# Minibinder design against a Chloroflexota cupin

The target was a Cupin 2 conserved barrel domain-containing protein from Chloroflexota, possibly just one domain of it.

Target sequence: MADKTGYGKCIHTKDLIRKIPHYGGKSIVAHDGELDADCSIGYHCIAKPMSFDFVHAHKFPEMLCFIGGDPEDITNLGAEIEFTLGGEKHVIKEPAVVSIPGGVKHCPIVFTKVTRPLVFLEISLTRIWKPGRRPPEKKPGTGREKSTVKAGKKPAGKRSKIIGKI

Starting binder, with 68 residues in three helices: MSELAKELIKQIKENQKILKEKYGLTDDDIEEIKEDFFDAYPDIDDDEDDTKLFLYMDALERVIRALR

Predicted complex (target, then binder):
Amino acid sequence: MADKTGYGKCIHTKDLIRKIPHYGGKSIVAHDGELDADCSIGYHCIAKPMSFDFVHAHKFPEMLCFIGGDPEDITNLGAEIEFTLGGEKHVIKEPAVVSIPGGVKHCPIVFTKVTRPLVFLEISLTRIWKPGRRPPEKKPGTGREKSTVKAGKKPAGKRSKIIGKI
Amino acid sequence: MSELAKELIKQIKENQKILKEKYGLTDDDIEEIKEDFFDAYPDIDDDEDDTKLFLYMDALERVIRALR
Repeated sequence: MADKTGYGKCIHTKDLIRKIPHYGGKSIVAHDGELDADCSIGYHCIAKPMSFDFVHAHKFPEMLCFIGGDPEDITNLGAEIEFTLGGEKHVIKEPAVVSIPGGVKHCPIVFTKVTRPLVFLEISLTRIWKPGRRPPEKKPGTGREKSTVKAGKKPAGKRSKIIGKI
Repeated sequence: MSELAKELIKQIKENQKILKEKYGLTDDDIEEIKEDFFDAYPDIDDDEDDTKLFLYMDALERVIRALR
């Protein structure tokens, strides 16, 4: 059995595999704690038609990469993708990189006509919570903004009430 | 409640249990994670509770993996 070198800890393999109920299968997921970078990476193999129906937005930017599985032709996506971005429906028929600005609503993503397995890679430019990594920062002014977030367990209408209860 | 939502809530509770029992997080730590989640995902469209459940389940998984 071979020990890893000092930088072997930067090489992540099967320990990143996670079962995600919506995909019905396995994905490779890495986060800023594993990457020493302020990002998270999700890697999904798409071998048959499926869809991502979760319409949402977030403050951080995200990149989506649709990567064909044809090693002899980088332009062969092997599928058609219907992607809604900013309320606009787009049809993607070739490998693509999508840049989603923060705050822009996106999804569904619908993979159709899958003739060859492809890779769906997502990169979120954000940090994951962990002890001691709160954003620095209270600029001189008032401390009021934090108390309104912590006051009341039931903010008006904009937060999921189910998540608040659990 | 949809079957997807039930499965997501089950996973959320299991993730919270792992964080508390295996990694020693407190209830206050779990609330901090939840508050950071709400700050990152403002309600631009408030008609998808299943979507927020999925994203919160994923945020907890990301924390678990960062602590292992």

The site consisted mostly of target loops, around Arg18, His31, Phe54 to Phe60 and Trp129, together with the C-terminal stretch from Arg159 to Ile166. All structures were predicted and all outcomes came from a computed interface score, with nothing confirmed by experiment. Each candidate was built on and compared with the baseline, the best design up to that point.

## D46Y, E48T, D49T and R65H

Binder Asp46, Glu48 and Asp49 made little contact. Arg65, in helix 3, hydrogen-bonded to the backbone of target Leu16 and Val29 and formed a salt bridge with Glu34. The candidate was inferior by the score and could not be placed reliably. Histidine probably lacked arginine's reach and charge, though the other substitutions may have contributed.

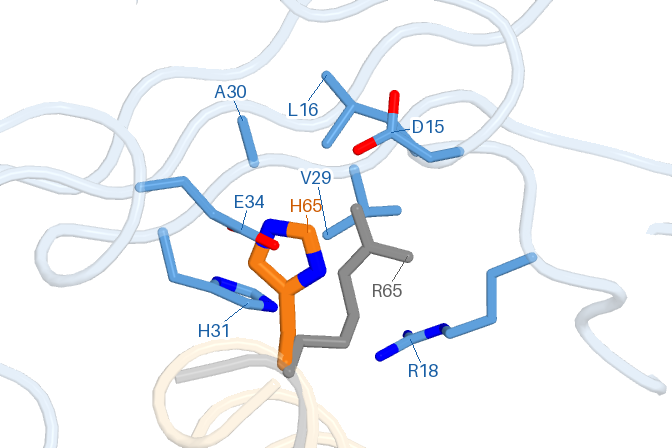
R65H overlaid on the baseline pose near target Leu16, Val29 and Glu34, with the old side chain gray, the new one orange and target residues blue. Each close-up shows one of several predicted models, with close polar atoms joined by dashes; a bond that most other predictions lack is treated as absent in the text.

## F37M, D39E, E61A and A66Q

In helix 2, Phe37 lay against target Ile163 and Asp39 bonded through its backbone to Lys59. Glu61 and Ala66 only grazed target Arg18 and Gly33. The score was inferior, and the uncertain pose left the cause unresolved.

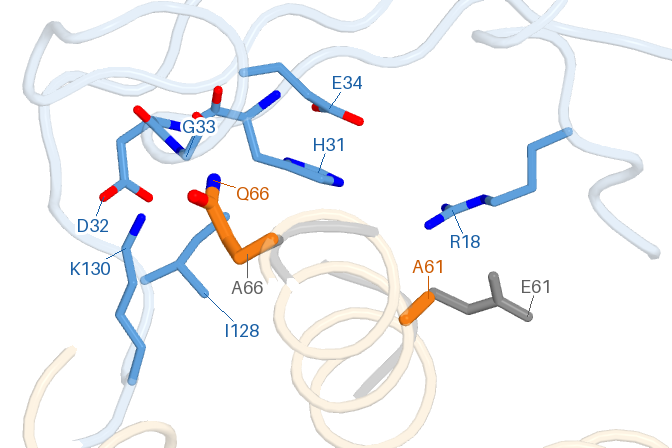
A66Q and E61A overlaid on the baseline pose near target Arg18 and Gly33.

## D36E, Y41R, P42E and E61S

Binder Asp36 touched target Trp129 and paired with Arg134, while Glu61 brushed Arg18. The loop residues Tyr41 and Pro42 covered target His58 to Phe60. This set proved inferior, with no dependable placement. Putting charges in place of the loop's rings may have spoiled its packing.

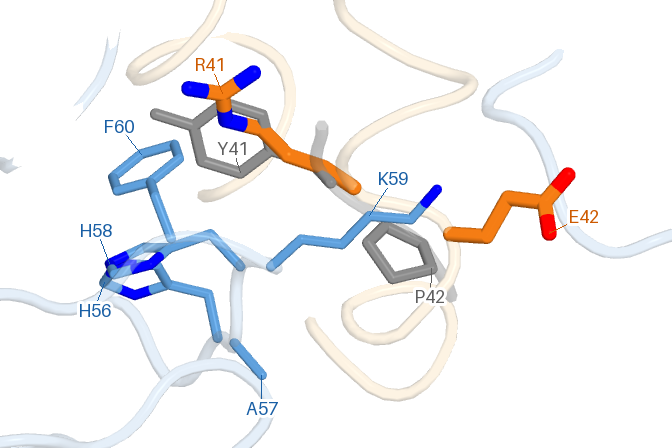
Y41R and P42E overlaid on the baseline pose beside target His58, Lys59 and Phe60.

## R68E

The binder's terminal Arg68 hydrogen-bonded to the backbone of target Asp15. Glutamate was inferior by the score and left the pose uncertain. It could not donate that bond, and nearby target Asp15 and Glu34 likely repelled it.

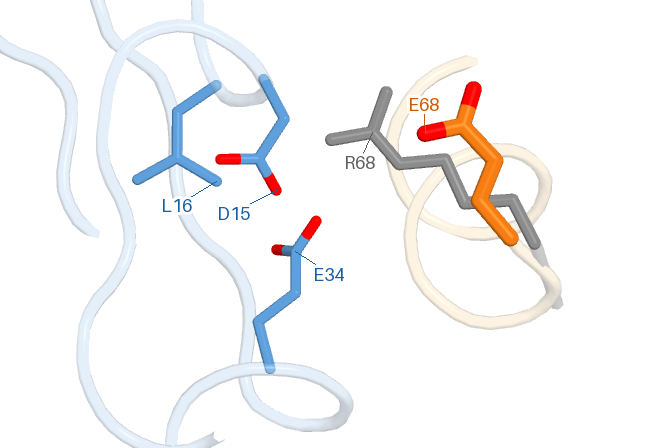
R68E overlaid on the baseline pose near target Asp15 and Glu34.

## R65Y

Besides its polar bonds, binder Arg65 rested against target Leu16, Arg18 and His31. Tyrosine gave an inferior score and no trustworthy pose. A neutral ring apparently could not replace a charged group that donates several hydrogen bonds.

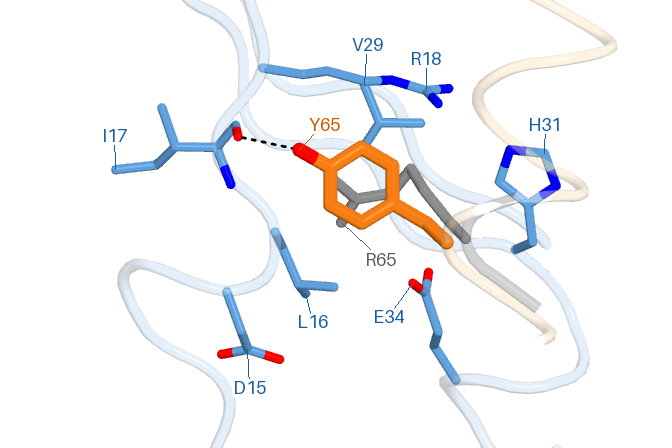
R65Y among target Leu16, Arg18, Val29, His31 and Glu34.

## Q16K

Gln16, in helix 1, hydrogen-bonded to the backbone of target Ile166. The lysine candidate was inferior, and its position was unresolved. Charge may have been unwelcome beside this hydrophobic residue.

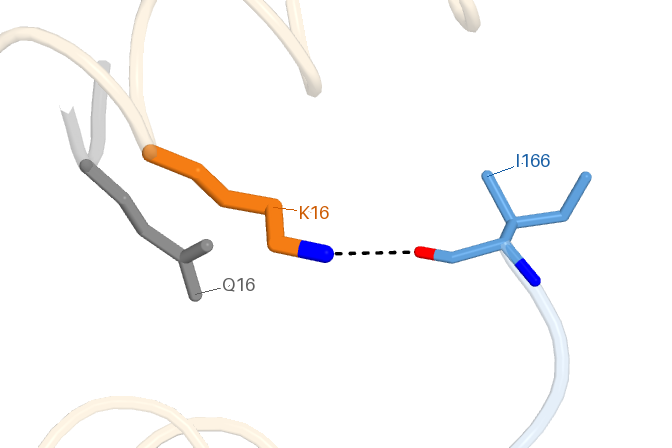
Q16K beside target Ile166.

## A40N and D47W

Ala40, ending helix 2, shared a backbone hydrogen bond with target Lys59 and touched Phe60. The loop residue Asp47 had no lasting partner. The pair was far superior by the score and became the baseline.

Asn40 kept alanine's contacts, while Trp47 settled against target His56 and binder Leu53 reached Ile162. The binder's Gln16 hydrogen bond and Asp36 salt bridge were lost. New aromatic packing plausibly helped, although neither substitution was tried alone on the starting design.

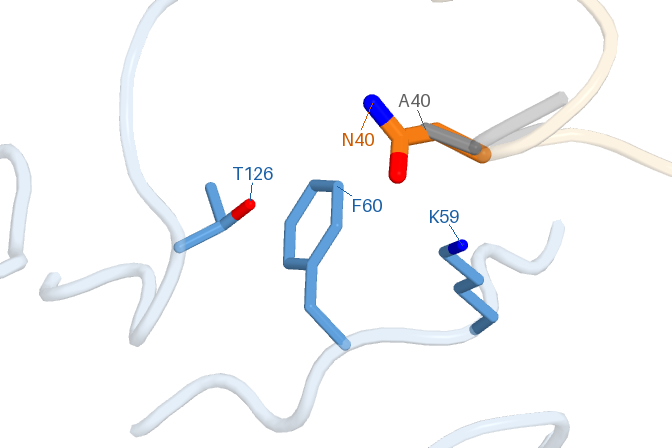
A40N beside target Lys59, Phe60 and Thr126.

## N40S

Binder Asn40 met target Lys59 through its backbone and leaned on Phe60. Serine was far inferior, with no reliable placement. Asparagine therefore mattered in this baseline, perhaps by supporting the end of the helix, but the contacts did not explain why.

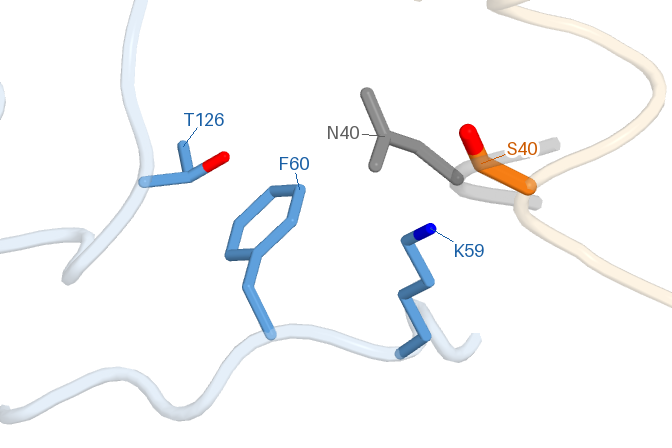
N40S overlaid on the baseline pose near target Lys59 and Phe60.

## V63P

Val63, in helix 3, touched target Trp129. The score placed proline as inferior. That contact survived, but binder Tyr41 lost target Phe60. Lacking a backbone NH, proline probably strained the helix.

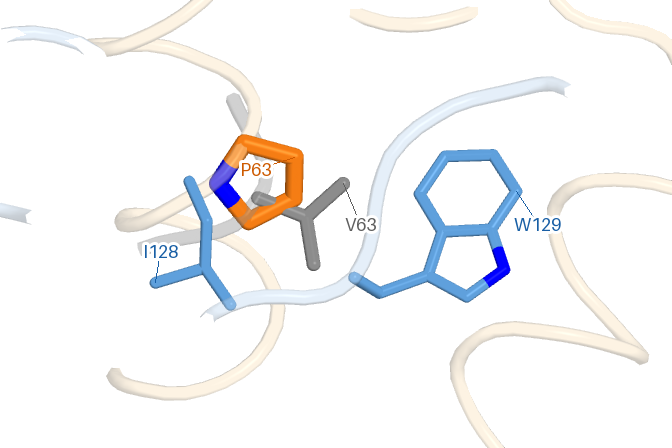
V63P near target Ile128 and Trp129.

## Q16I and D39K

Binder Gln16 and Asp39 now only skimmed target Ile166 and Lys59, respectively. The candidate came out far inferior and adopted a different pose. Ile16 remained marginal and Lys39 found no partner. Repulsion from target Lys59 was one possible cause.

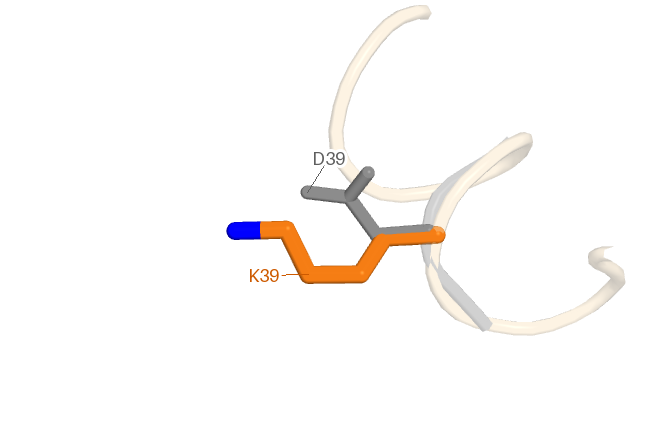
D39K, with the old binder overlaid on the new pose and no target residue close enough to draw.

## L4F, E32K, F54L and R62Q

Binder Leu4 and Phe54 both touched target Phe54, and the binder's ring also met Phe52. Glu32 lay against target Trp129, and Arg62 against Ile128. Together the substitutions were inferior by the score.

The pose shifted. Lys32 and Gln62 kept their partners, with Gln62 adding target His31, but Phe4 lost contact and Leu54 merely grazed His22. Breaking up the aromatic cluster may have been the main cost.

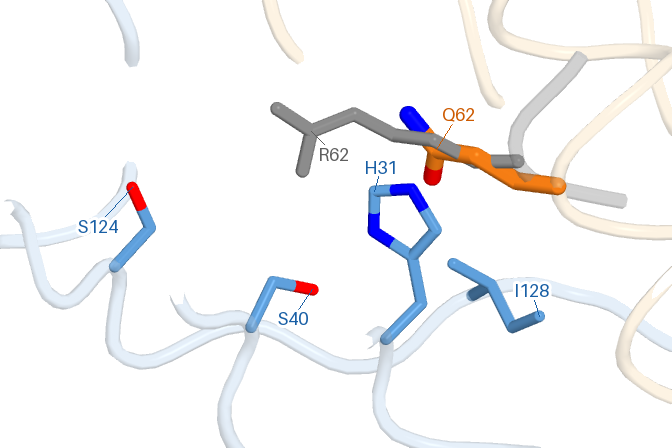
R62Q near target His31 and Ile128.

## F38E

Phe38, in helix 2, rested on target Ser160 and Ile163. An inferior score followed. Glu38 touched target Arg159 instead, without a salt bridge, which seemingly did not repay the lost hydrophobic contact.

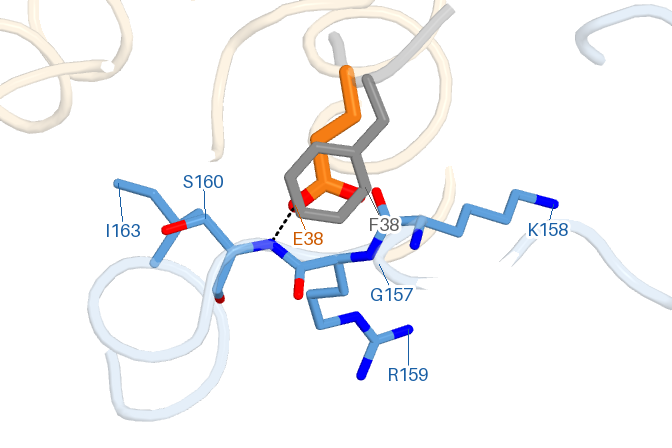
F38E near target Arg159, Ser160 and Ile163.

## D43Y and D50N

The binder's loop residue Asp43 had no persistent contact, and Asp50 brushed target Phe54. This candidate was inferior. Tyr43 reached target Ala57 and Asn50 stayed peripheral, so the contacts offered no clear reason.

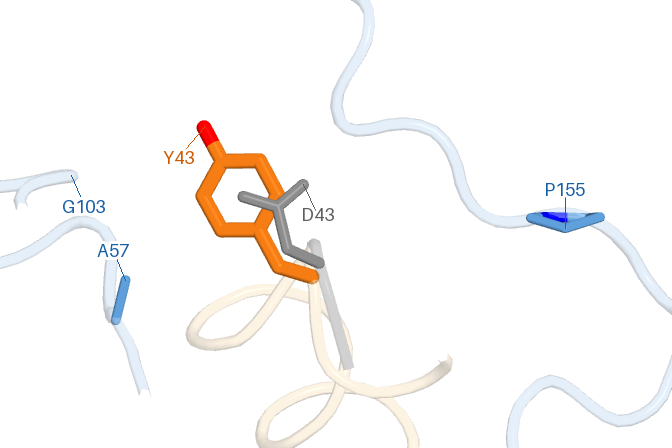
D43Y near target Ala57 and Gly103.

## K52Y

Lys52, in helix 3, lay against target Ile162 and Ile163. Tyrosine was superior by the score and was carried forward.

It kept both contacts and hydrogen-bonded to the backbone of target Gly164. The pose shifted, with binder Ile9 and Gln16 regaining contacts on the target's tail while Phe38 and Tyr56 left Ile163. A ring with a polar tip likely suited the isoleucines and exposed backbone better than a charge did.

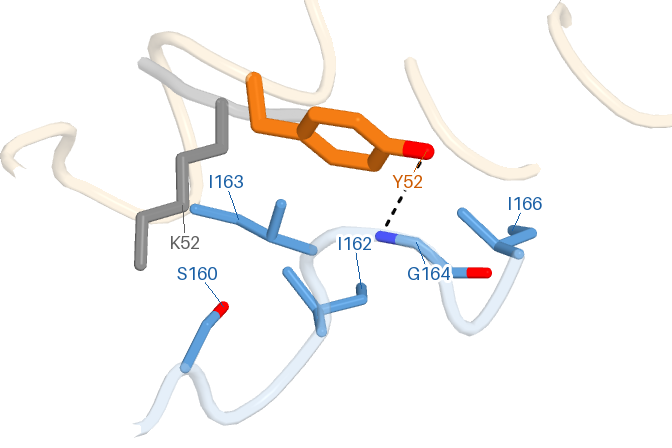
K52Y against target Ile162, Ile163 and Gly164.

## Q16W and D49P

Binder Gln16 bonded to the backbone of target Ile166, and Asp49, at the start of helix 3, touched Ile162. By the score, the pair was inferior. Trp16 kept the bond, but Pro49 lost contact and binder Ile9 also left Ile162. Thinner coverage of that isoleucine may have outweighed gains elsewhere.

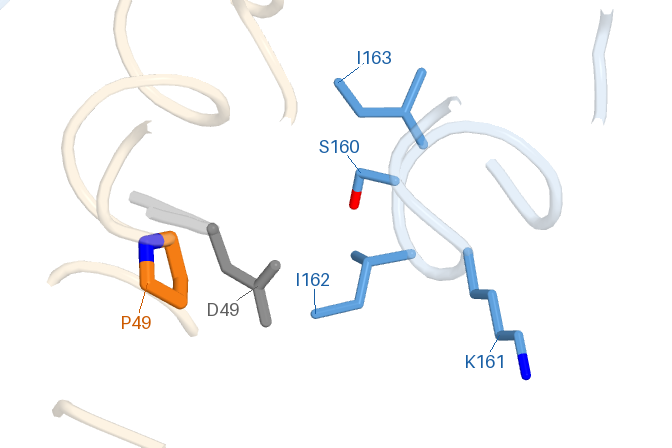
D49P near target Ser160, Ile162 and Ile163.

## D58M

Asp58, in helix 3, had no regular partner in this baseline. Methionine scored about level and was not adopted here. It reached target Ile20, a chemically suitable match that evidently added little alone.

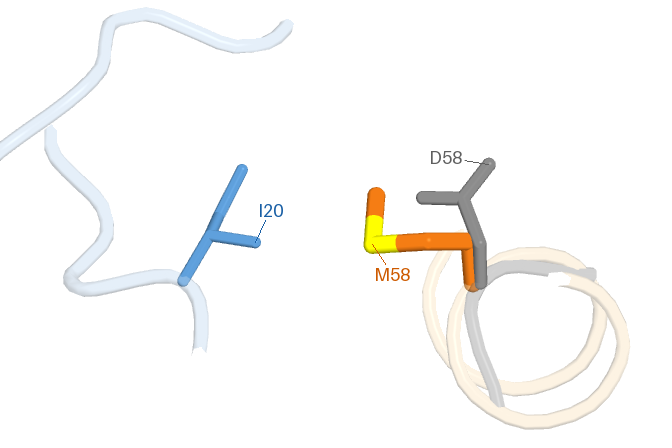
D58M beside target Ile20.

## F38Y

Binder Phe38 now only skirted target Ile163 and Gly164. The score was essentially unchanged, and the baseline stood. Tyr38 was equally peripheral, which probably left its hydroxyl little to do.

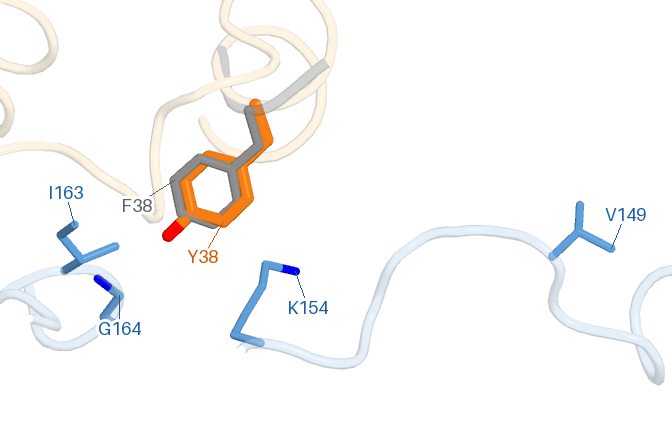
F38Y near target Ile163 and Gly164.

## Q16W, P42I, D49P and D58M

Binder Gln16 bonded to target Ile166, Pro42 touched His58 and Lys59, Asp49 touched Ile162, and Asp58 was unpaired. The combination was superior by the score and became the baseline.

Ile42 formed a backbone hydrogen bond with target Ala57 and nestled against Ala57 to Lys59 and Gly103. Trp16 lay on target Ile166, Pro49 on Arg159 and Met58 on Ile20. The other substitutions had not helped earlier, which pointed toward P42I and the backbone NH that proline lacks. It was never tested alone, however, and the four may have cooperated.

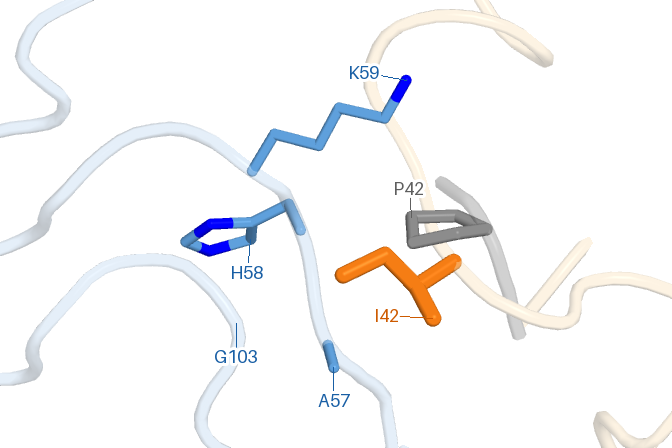
P42I against target Ala57, His58, Lys59 and Gly103.

## D39E, W47R, E61D and R65H

Binder Asp39 bonded through its backbone to target Lys59, and Trp47 touched His56 and bonded to Arg159. Glu61 paired with target Arg18, while Arg65 held Glu34 and the Val29 backbone. The result was inferior by the score.

Glu39 gained a salt bridge to target Lys59 and Asp61 kept the one to Arg18. However, Arg47 lost contact, His65 traded Val29 and Glu34 for Arg18, and binder Ile42 lost much of its packing. These losses probably outweighed the added charge pair.

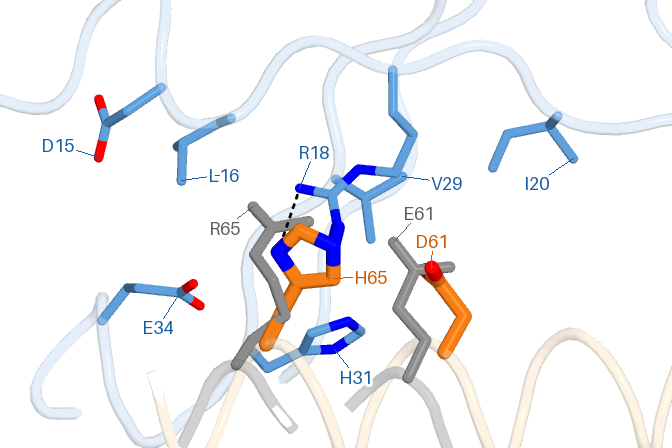
R65H and E61D near target Arg18, Val29, His31 and Glu34.

## The best design

The best design carried Q16W, A40N, P42I, D47W, D49P, K52Y and D58M. It was far superior to the start by the score, with a confidently predicted interface.

Final sequence: MSELAKELIKQIKENWKILKEKYGLTDDDIEEIKEDFFDNYIDIDDWEPDTYLFLYMMALERVIRALR

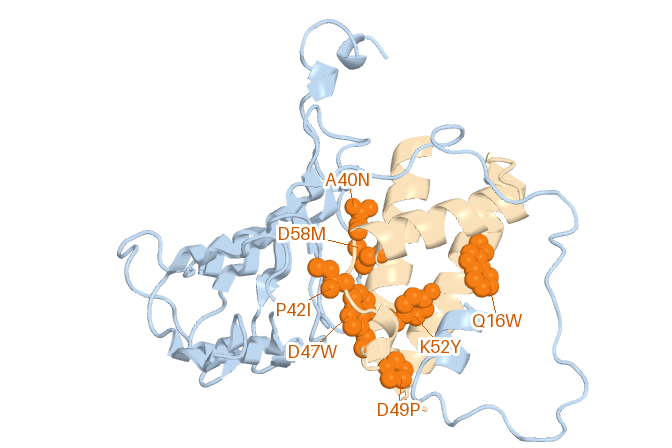
The final complex, with the target pale blue, the binder pale orange and the substituted side chains as orange spheres.

## What the predictions favored

Along target His56 to Phe60, the predictions favored backbone hydrogen bonds backed by close packing, supplied by binder Asn40, Tyr41, Ile42 and Trp47. Only Asn40 was probed alone, and serine was a poor replacement.

The target's tail isoleucines suited hydrophobic or aromatic partners, most clearly binder Tyr52, alongside Ile9, Trp16 and Leu53. Binder Phe54 sat against target Phe52 and Phe54, while Leu25, Ile33 and Val63 helped cover Trp129. Near target Asp15, Val29 and Glu34, the predictions favored arginines at binder positions 65 and 68.

Changes to avoid included replacing those arginines, putting proline within helix 3 at position 63, and introducing Lys16 or Glu38 beside the target's isoleucines. An extra contact did not by itself ensure better predicted binding.